The target is a SnoaL-like domain-containing protein: MSDAIRQWMEKYITAWTTNKPEDIRALFTEDAVYATRPYDPDAWRGHEQIVERWLTAADEPDEWTFEWSPLGSDGDLHFVQGRTTYLGDRPSYENLWVVRLGPAGRATAFTEWFMERKA

The starting antibody Fv, numbered sequentially along each chain, is: VH: QVQLQQSGSEMARPGASVKLPCKASGDPKVFRAIHWVKQRHGHGPEWIGNIMTYSDVINYAEKFKNKVTLTVDRSSRTVYMHLSRLTSEDSAVYYCTRLPKYTPDNYWGQGTSLTVSS VL: DILMTQTPLSLPVSLGDQASISCRSSQNLLDYRGNIFLEWYLQRPGQSPKLLIYKASNRASGVPDRFSGSGSGTDFTLKISRVEAEDLGIYYCFQGLYFPLTFGGGTKLEIK

Here is the predicted structure of the unmutated complex.
């Protein structure tokens, strides 16, 4: 099993916990694309947009828990299944994260698929 | 009752600095990202910025970033807004608030009335 | 910066009237998960703002069902089916999606 995606996921959880711009930037190459759906016409491109959009959407670490496992890889392309549980009166999600890793273990592309969890 | 406690009134002279507290109740959902809002008499509210209470990440509206500094003391569950180089234009009511985002949780302090006069 | 334009600026009513307040944003307020980051607040004289509506159409806890919010994209409306004395004050719309977060200019609901 690839250590690269496990290390990237640990860095993602760190950034999600700290919300520090340097931790967010560490996940991505300078020209990376963060898509929140497949074929996203409004994807976030580059560190400046990614950090800005992340911070406006940011969660505090006491609001969520996250479980994940790798589903598979094809070269630099990695597939991760996740389960995000939010506390309070808000939706929780099942996730499929599609991550293309590039130089130094930073993502060149990240696509977040999500489905609202039903009771 | 009041989930975000603020001082009622503060007086200051031009050129001075002031530190406005916003103390959260013990309820965990209150002590999250705390936002600050300025409202001059006869005007609408204006967003100043926020501080994420666990990560210390701060966002400022551009017009306030050289006037305002936000800090947090987790042990006392208090956020502070520091205002510097005060002028009469800083005279206003300042609210701290927990804004709804993905949940309906919303709490407003009663506001601190700051008067800057010689 | 996102401009939030409210109309009318002043809305004189008699008690029991229906009231309607409009808010237009300079950008779409829909996030990627389908949340509409549009809120409505009432500020009574001498009080802090009070949340009425979040996510454009959801009533906050304890808000009477005579208040309703609607709209999507850039055009939003707050309606009060039967105005009561406690409803008088200044209403603000607010967007929470883009920094800096911004309020509308306000609509004063007052007795004519």
């Amino acid at each position: 099993m690839s250590d690269a995606i496990r290390q990237w996921m640990e860095k993602y959880i760190t950034a999600w916990t700290t919300n520090k711009p340097e931790d967010i930037r560490a996940l991505f190459t300078e020209d990376a694309v963060y898509a929140t759906r497949p074929y996203d016409p409004d994807a976030w491109r580059g560190h400046e947009q990614i950090v800005e959009r992340w911070l406006t959407a940011a969660d505090e670490p006491d609001e969520w828990t996250f479980e994940w496992s790798p589903l598979g890889s094809d070269g630099d392309l990695h597939f991760v299944q996740g389960r995000t549980t939010y506390l309070g009166d808000r939706p929780s999600y099942e996730n499929l994260w599609v991550v293309r890793l590039g130089p130094a273990g930073r993502a060149t592309a990240f696509t977040e698929w999500f489905m609202e969890r039903k009771a | 009752q009041v989930q975000l406690q603020q001082s009622g009134s503060e007086m200051a002279r031009p050129g001075a600095s002031v530190k406005l507290p916003c103390k959260a109740s013990g309820d965990p959902k209150v002590f999250r990202a705390i936002h600050w809002v300025k409202q001059r008499h006869g005007h609408g509210p204006e967003w100043i910025g926020n501080i994420m209470t666990y990560s210390d990440v701060i966002n400022y509206a551009e017009k306030f970033k050289n006037k305002v500094t936000l800090t947090v003391d987790r042990s006392s569950r208090t956020v502070y807004m520091h205002l510097s180089r005060l002028t009469s234009e800083d005279s206003a009511v300042y609210y701290c608030t927990r804004l709804p985002k993905y949940t309906p949780d919303n709490y407003w302090g009663q506001g601190t009335s700051l008067t800057v006069s010689s | 910066d996102i401009l939030m334009t409210q109309t009318p600026l002043s809305l004189p009513v008699s008690l029991g009237d229906q009231a309607s307040i409009s808010c237009r944003s300079s950008q779409n307020l829909l996030d990627y998960r389908g949340n509409i980051f549009l809120e409505w607040y009432l500020q009574r004289p001498g009080q802090s703002p009070k949340l009425l509506i979040y996510k454009a159409s959801n009533r906050a806890s304890g808000v009477p069902d005579r208040f309703s919010g609607s709209g999507s994209g850039t055009d939003f409306t707050l309606k009060i089916s039967r105005v009561e004395a406690e409803d008088l004050g200044i209403y603000y719309c607010f967007q929470g999606l883009y920094f800096p977060l911004t309020f509308g200019g306000g609509t004063k609901l007052e007795i004519k």

All structures and effects on binding described here come from computation, not from experiment.

## Variant 1

H:R98→L/L:Y32→N is predicted to bind worse than the starting design, which remains the incumbent, or best so far. (H: and L: mark the heavy and light chains; unprefixed residues are the target's.) H:R98 only grazes E63, and leucine finds no steady partner. L:Y32 lies against T36 and F114, whereas the smaller asparagine reaches only T36. In CDR-H3, H:K101 and H:Y102 also lose contact with A57. Either mutation could be responsible.

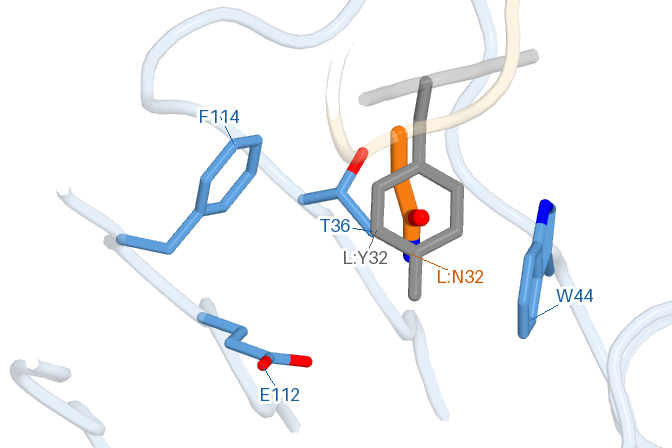
L:Y32→N near T36, W44, E112 and F114, with the old side chain gray, the new one orange and target residues blue. The close-ups each come from a single predicted structure, whose polar contacts are dashed; the discussion ignores those that don't recur across predictions.

## Variant 2

The predicted effect of H:M52→R is negative. In CDR-H2, methionine rests against N19, A58 and E60. Arginine instead forms a salt bridge with E60 and a hydrogen bond to the L55 backbone. H:Y54 gains contacts, but H:R32 loses its salt bridge to E63, so the new charge pair may merely replace an existing one while sacrificing packing.

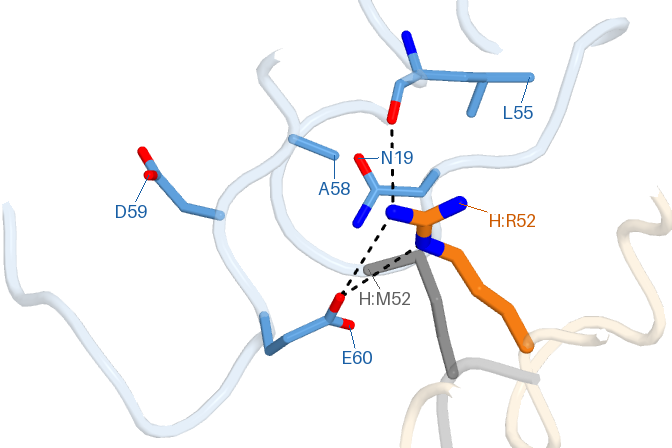
H:M52→R with N19, L55, A58 and E60.

## Variant 3

L:R33→G/L:L97→V is predicted to be strongly advantageous and becomes the incumbent. L:R33 looks well connected, bonding to Y86, pairing with E112 and touching Y93 and F114, but it sits near the like-charged R90. Glycine exchanges all this for a backbone hydrogen bond to T36. In CDR-L3, leucine only brushes R53 and T56, while valine's backbone bonds to T56.

Nearby, L:L30 gains a backbone bond to R53, L:D31 a salt bridge to R53, and L:Y32 trades F114 for W44. Removing bulk and repulsion may let CDR-L1 settle differently, though the two mutations' contributions cannot be separated.

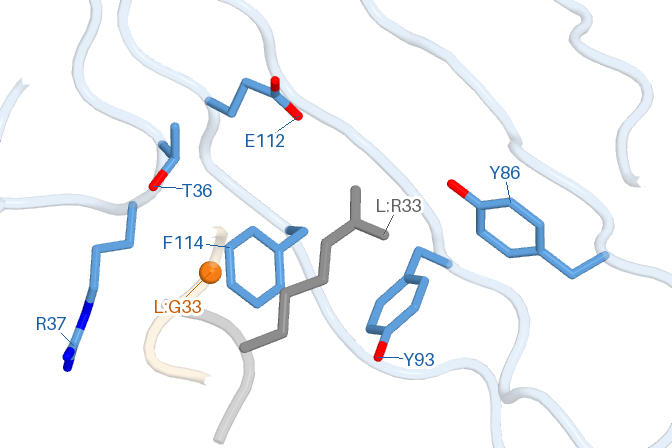
L:R33→G with T36, Y86, Y93, E112 and F114.

## Variant 4

H:Y54→W/L:V97→R is predicted to be tolerated, without displacing the incumbent. Tryptophan keeps tyrosine's packing against E60 and P61 and bonds to the T17 backbone, but loses the D62 contact and the backbone bond to E60. The pose shifts, and H:R32 leaves E63. L:R97 retains the bond to T56, plausibly because a main-chain bond needs no particular side chain.

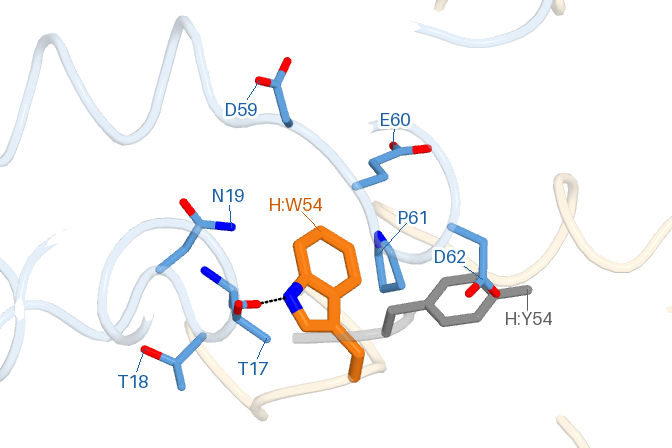
H:Y54→W with T17, E60, P61 and D62.

## Variant 5

H:Y102→F/L:G33→M is a much poorer predicted binder. Phenylalanine still leans on R90 but, lacking tyrosine's hydroxyl, makes no hydrogen bond to the A57 backbone. Methionine reaches Y93 and F114, while glycine's bond to T36 and the bond from L:L30 to R53 disappear. The added hydrophobic contact apparently cannot repay these losses, and both mutations are suspects.

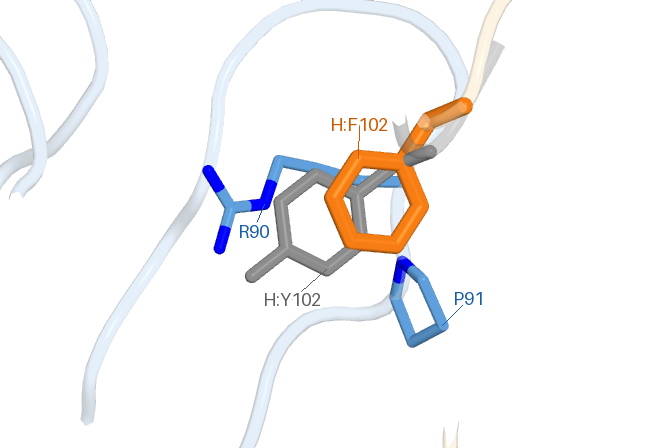
H:Y102→F near R90 and P91, with the old binder superimposed on the new pose.

## Variant 6

L:G33→Y/L:Y98→V is predicted to be damaging. Tyrosine at L:33 recovers the original arginine's contacts with Y86, Y93 and F114, but gives up the T36 bond. Valine at L:98 still touches R53 yet no longer hydrogen-bonds to it. Either lost bond could matter, as could the departure of H:M52 and H:S55 from N19.

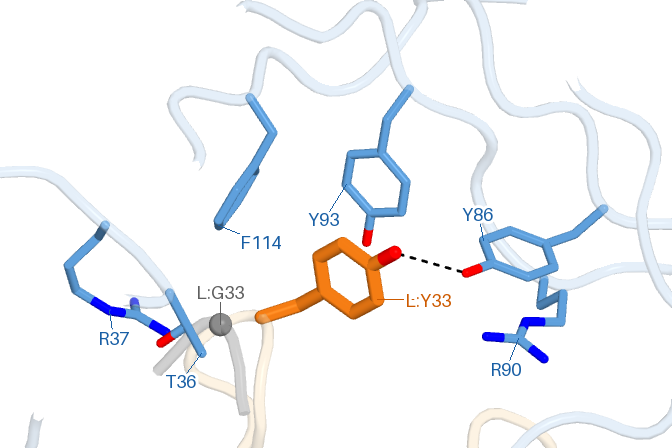
L:G33→Y with T36, Y86, Y93 and F114.

## Variant 7

H:M52→K is predicted to bind far worse. Methionine's contacts with N19, A58 and E60 have no reliable counterpart to inspect, because this variant cannot be placed on the target with confidence. The structure therefore offers no explanation, but a nearby glutamate is evidently no guarantee that lysine will help.

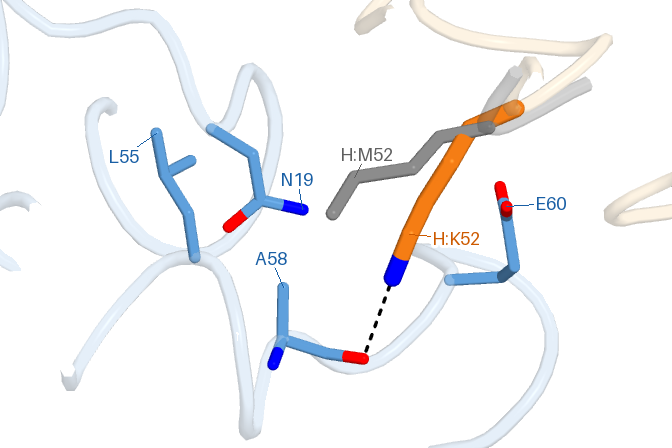
H:M52→K with N19, L55, A58 and E60.

## Variant 8

H:M52→R, now on the light chain from variant 3, has a neutral predicted effect and is not kept. Arginine again replaces methionine's packing with bonds to E60 and the L55 backbone, and H:R32 again loses E63. These similar contacts do not explain why the penalty of variant 2 vanishes. A mutation's cost can depend on its background.

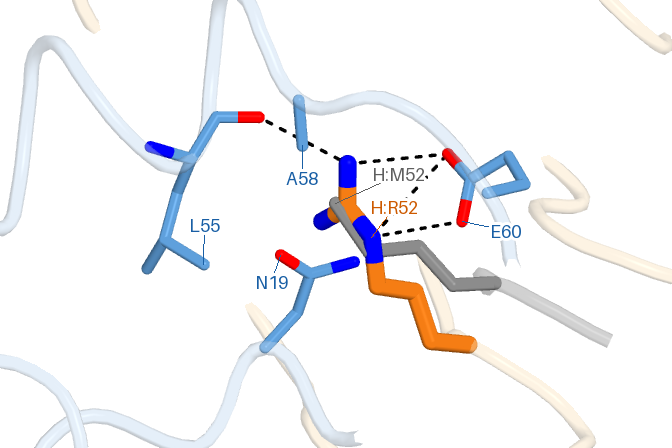
H:M52→R beside N19, L55, A58 and E60.

## Variant 9

H:R32→G/L:G33→S is predicted to be severely damaging. In CDR-H1, arginine forms salt bridges with D62 and E63, complementing an acidic stretch of the target, whereas glycine merely skims E60. Serine at L:33 touches F114 instead of bonding to T36, and L:D31 loses its salt bridge. Lost charge pairing is a likely cause, but it occurs on both chains, so neither mutation alone can be blamed.

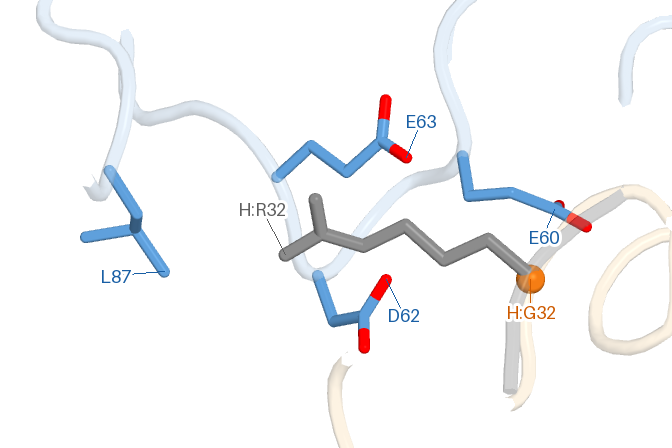
H:R32→G with E60, D62 and E63.

## Variant 10

With L:F99→L, the predicted effect is strongly negative. Phenylalanine covers L55 and T56 on a target helix while its backbone bonds to E52. Leucine touches E52 and T56 but loses both L55 and that bond, and H:Y102 loses its bond to A57. The ring's size and flat shape seem to matter beyond simple hydrophobicity.

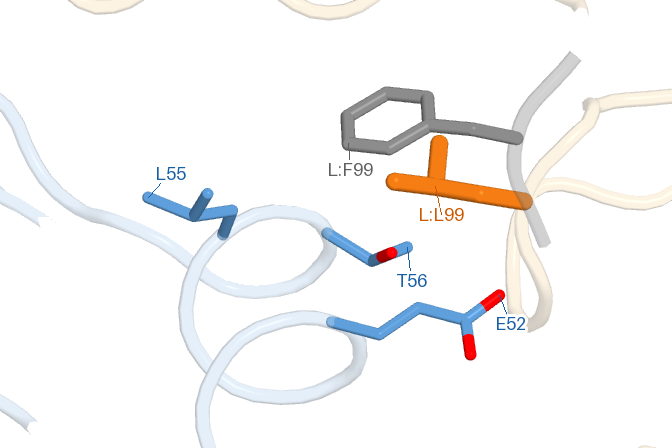
L:F99→L with E52, L55 and T56.

## Variant 11

L:G96→K gives a far poorer predicted binder. Both residues hardly reach T56, so direct contacts do not explain it. The changes fall on the heavy chain: H:R98 gains a salt bridge to E63, but H:Y54 leaves D62, and H:S55 and H:Y102 lose bonds to N19 and A57, respectively. A long, charged side chain here may disturb neighboring loops.

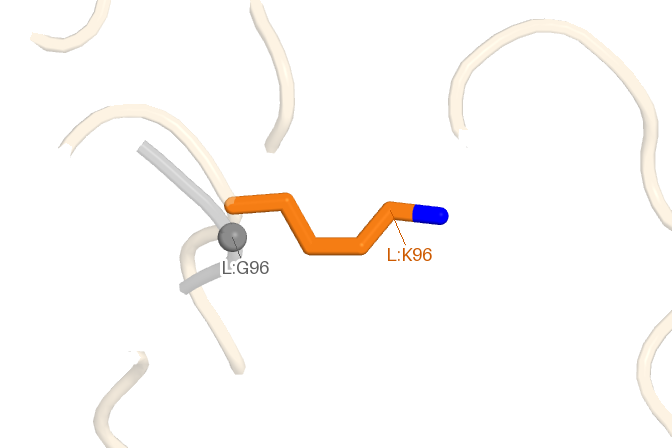
L:G96→K, with no target residue near enough to draw.

## Variant 12

L:D31→E/L:F99→D is predicted to bind much worse. Glutamate keeps aspartate's charge but is one methylene longer, and the R53 salt bridge gives way to glancing contacts. Aspartate at L:99 abandons L55 and T56 and faintly touches the like-charged E52. Losing the ring could suffice, given variant 10, so the cost of L:D31→E remains uncertain.

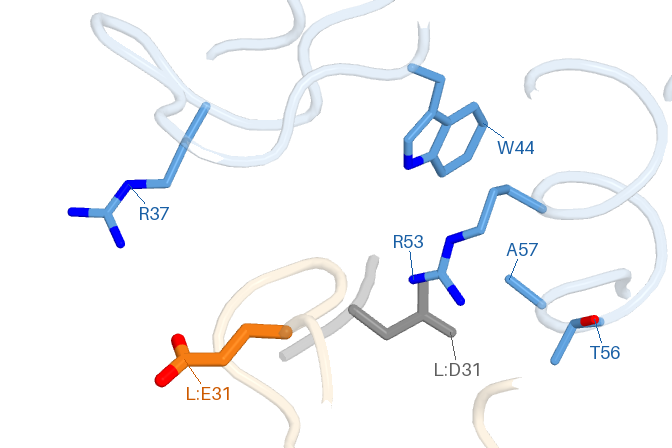
L:D31→E with R37, W44 and R53.

## Variant 13

The predicted effect of L:G96→R is negative, though less so than that of lysine. Like glycine, arginine scarcely meets T56. H:Y102 again loses its A57 bond, and H:S55 its bonds to E60, supporting the inference that bulk or positive charge at L:96 acts indirectly.

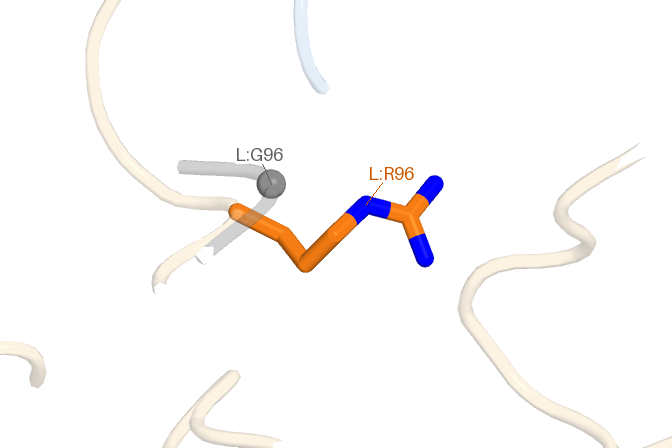
L:G96→R, with no target residue within drawing distance.

## Variant 14

H:S55→H is predicted to bind better and becomes the incumbent. Serine hydrogen-bonds to N19 and E60, whereas histidine lies against T18 and K20. H:V57 also reaches K20, H:K101 bonds to the A58 backbone, and H:Y102 settles against A57. This broader contact appears to outweigh both serine's bonds and the contacts that H:M52 and H:T53 give up around E60.

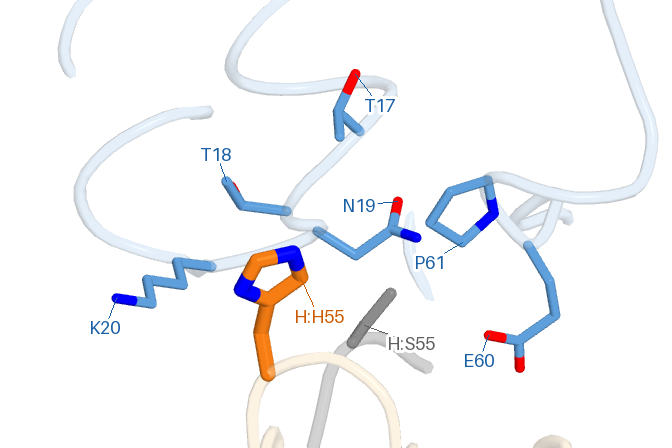
H:S55→H with T18, N19, K20 and E60.

## What the target wants

The best design, H:S55→H/L:R33→G/L:L97→V, has a confidently modelled interface and is predicted to bind far better than the start: VH: QVQLQQSGSEMARPGASVKLPCKASGDPKVFRAIHWVKQRHGHGPEWIGNIMTYHDVINYAEKFKNKVTLTVDRSSRTVYMHLSRLTSEDSAVYYCTRLPKYTPDNYWGQGTSLTVSS VL: DILMTQTPLSLPVSLGDQASISCRSSQNLLDYGGNIFLEWYLQRPGQSPKLLIYKASNRASGVPDRFSGSGSGTDFTLKISRVEAEDLGIYYCFQGVYFPLTFGGGTKLEIK

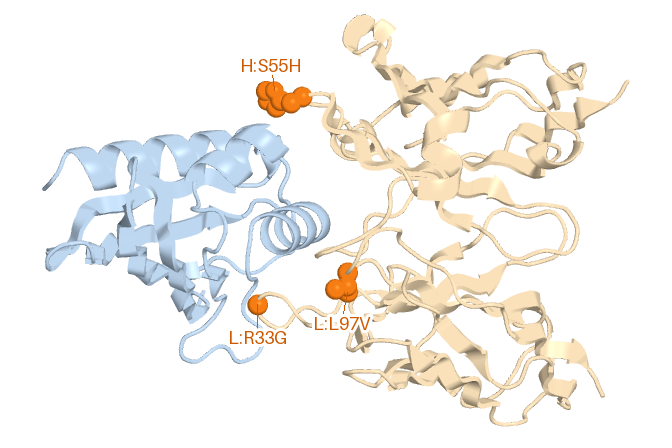
The final complex, with the target pale blue, the binder pale orange and side chains differing from the start as orange spheres.

On the heavy chain, the predictions favor a positive H:R32 facing D62 and E63, an aromatic ring at H:54 over E60 and P61, and histidine at H:55 beside T18 and K20. Methionine suits H:52, where positive residues are neutral at best. Tyrosine is worth keeping at H:102, since every variant that loses its bond to A57 is a poorer predicted binder.

On the light chain, they favor phenylalanine at L:99 against L55 and T56, with backbone bonds from CDR-L1 and CDR-L3 to E52, R53 and T56. Paired mutations suggest, less firmly, keeping L:D31 and L:Y98 beside R53, L:Y32 against T36 and W44, and glycine at L:33. The predictions discourage side chains reaching from L:33 toward F114, long positive residues at L:96, and new contacts won at the expense of the backbone hydrogen bonds along that helix.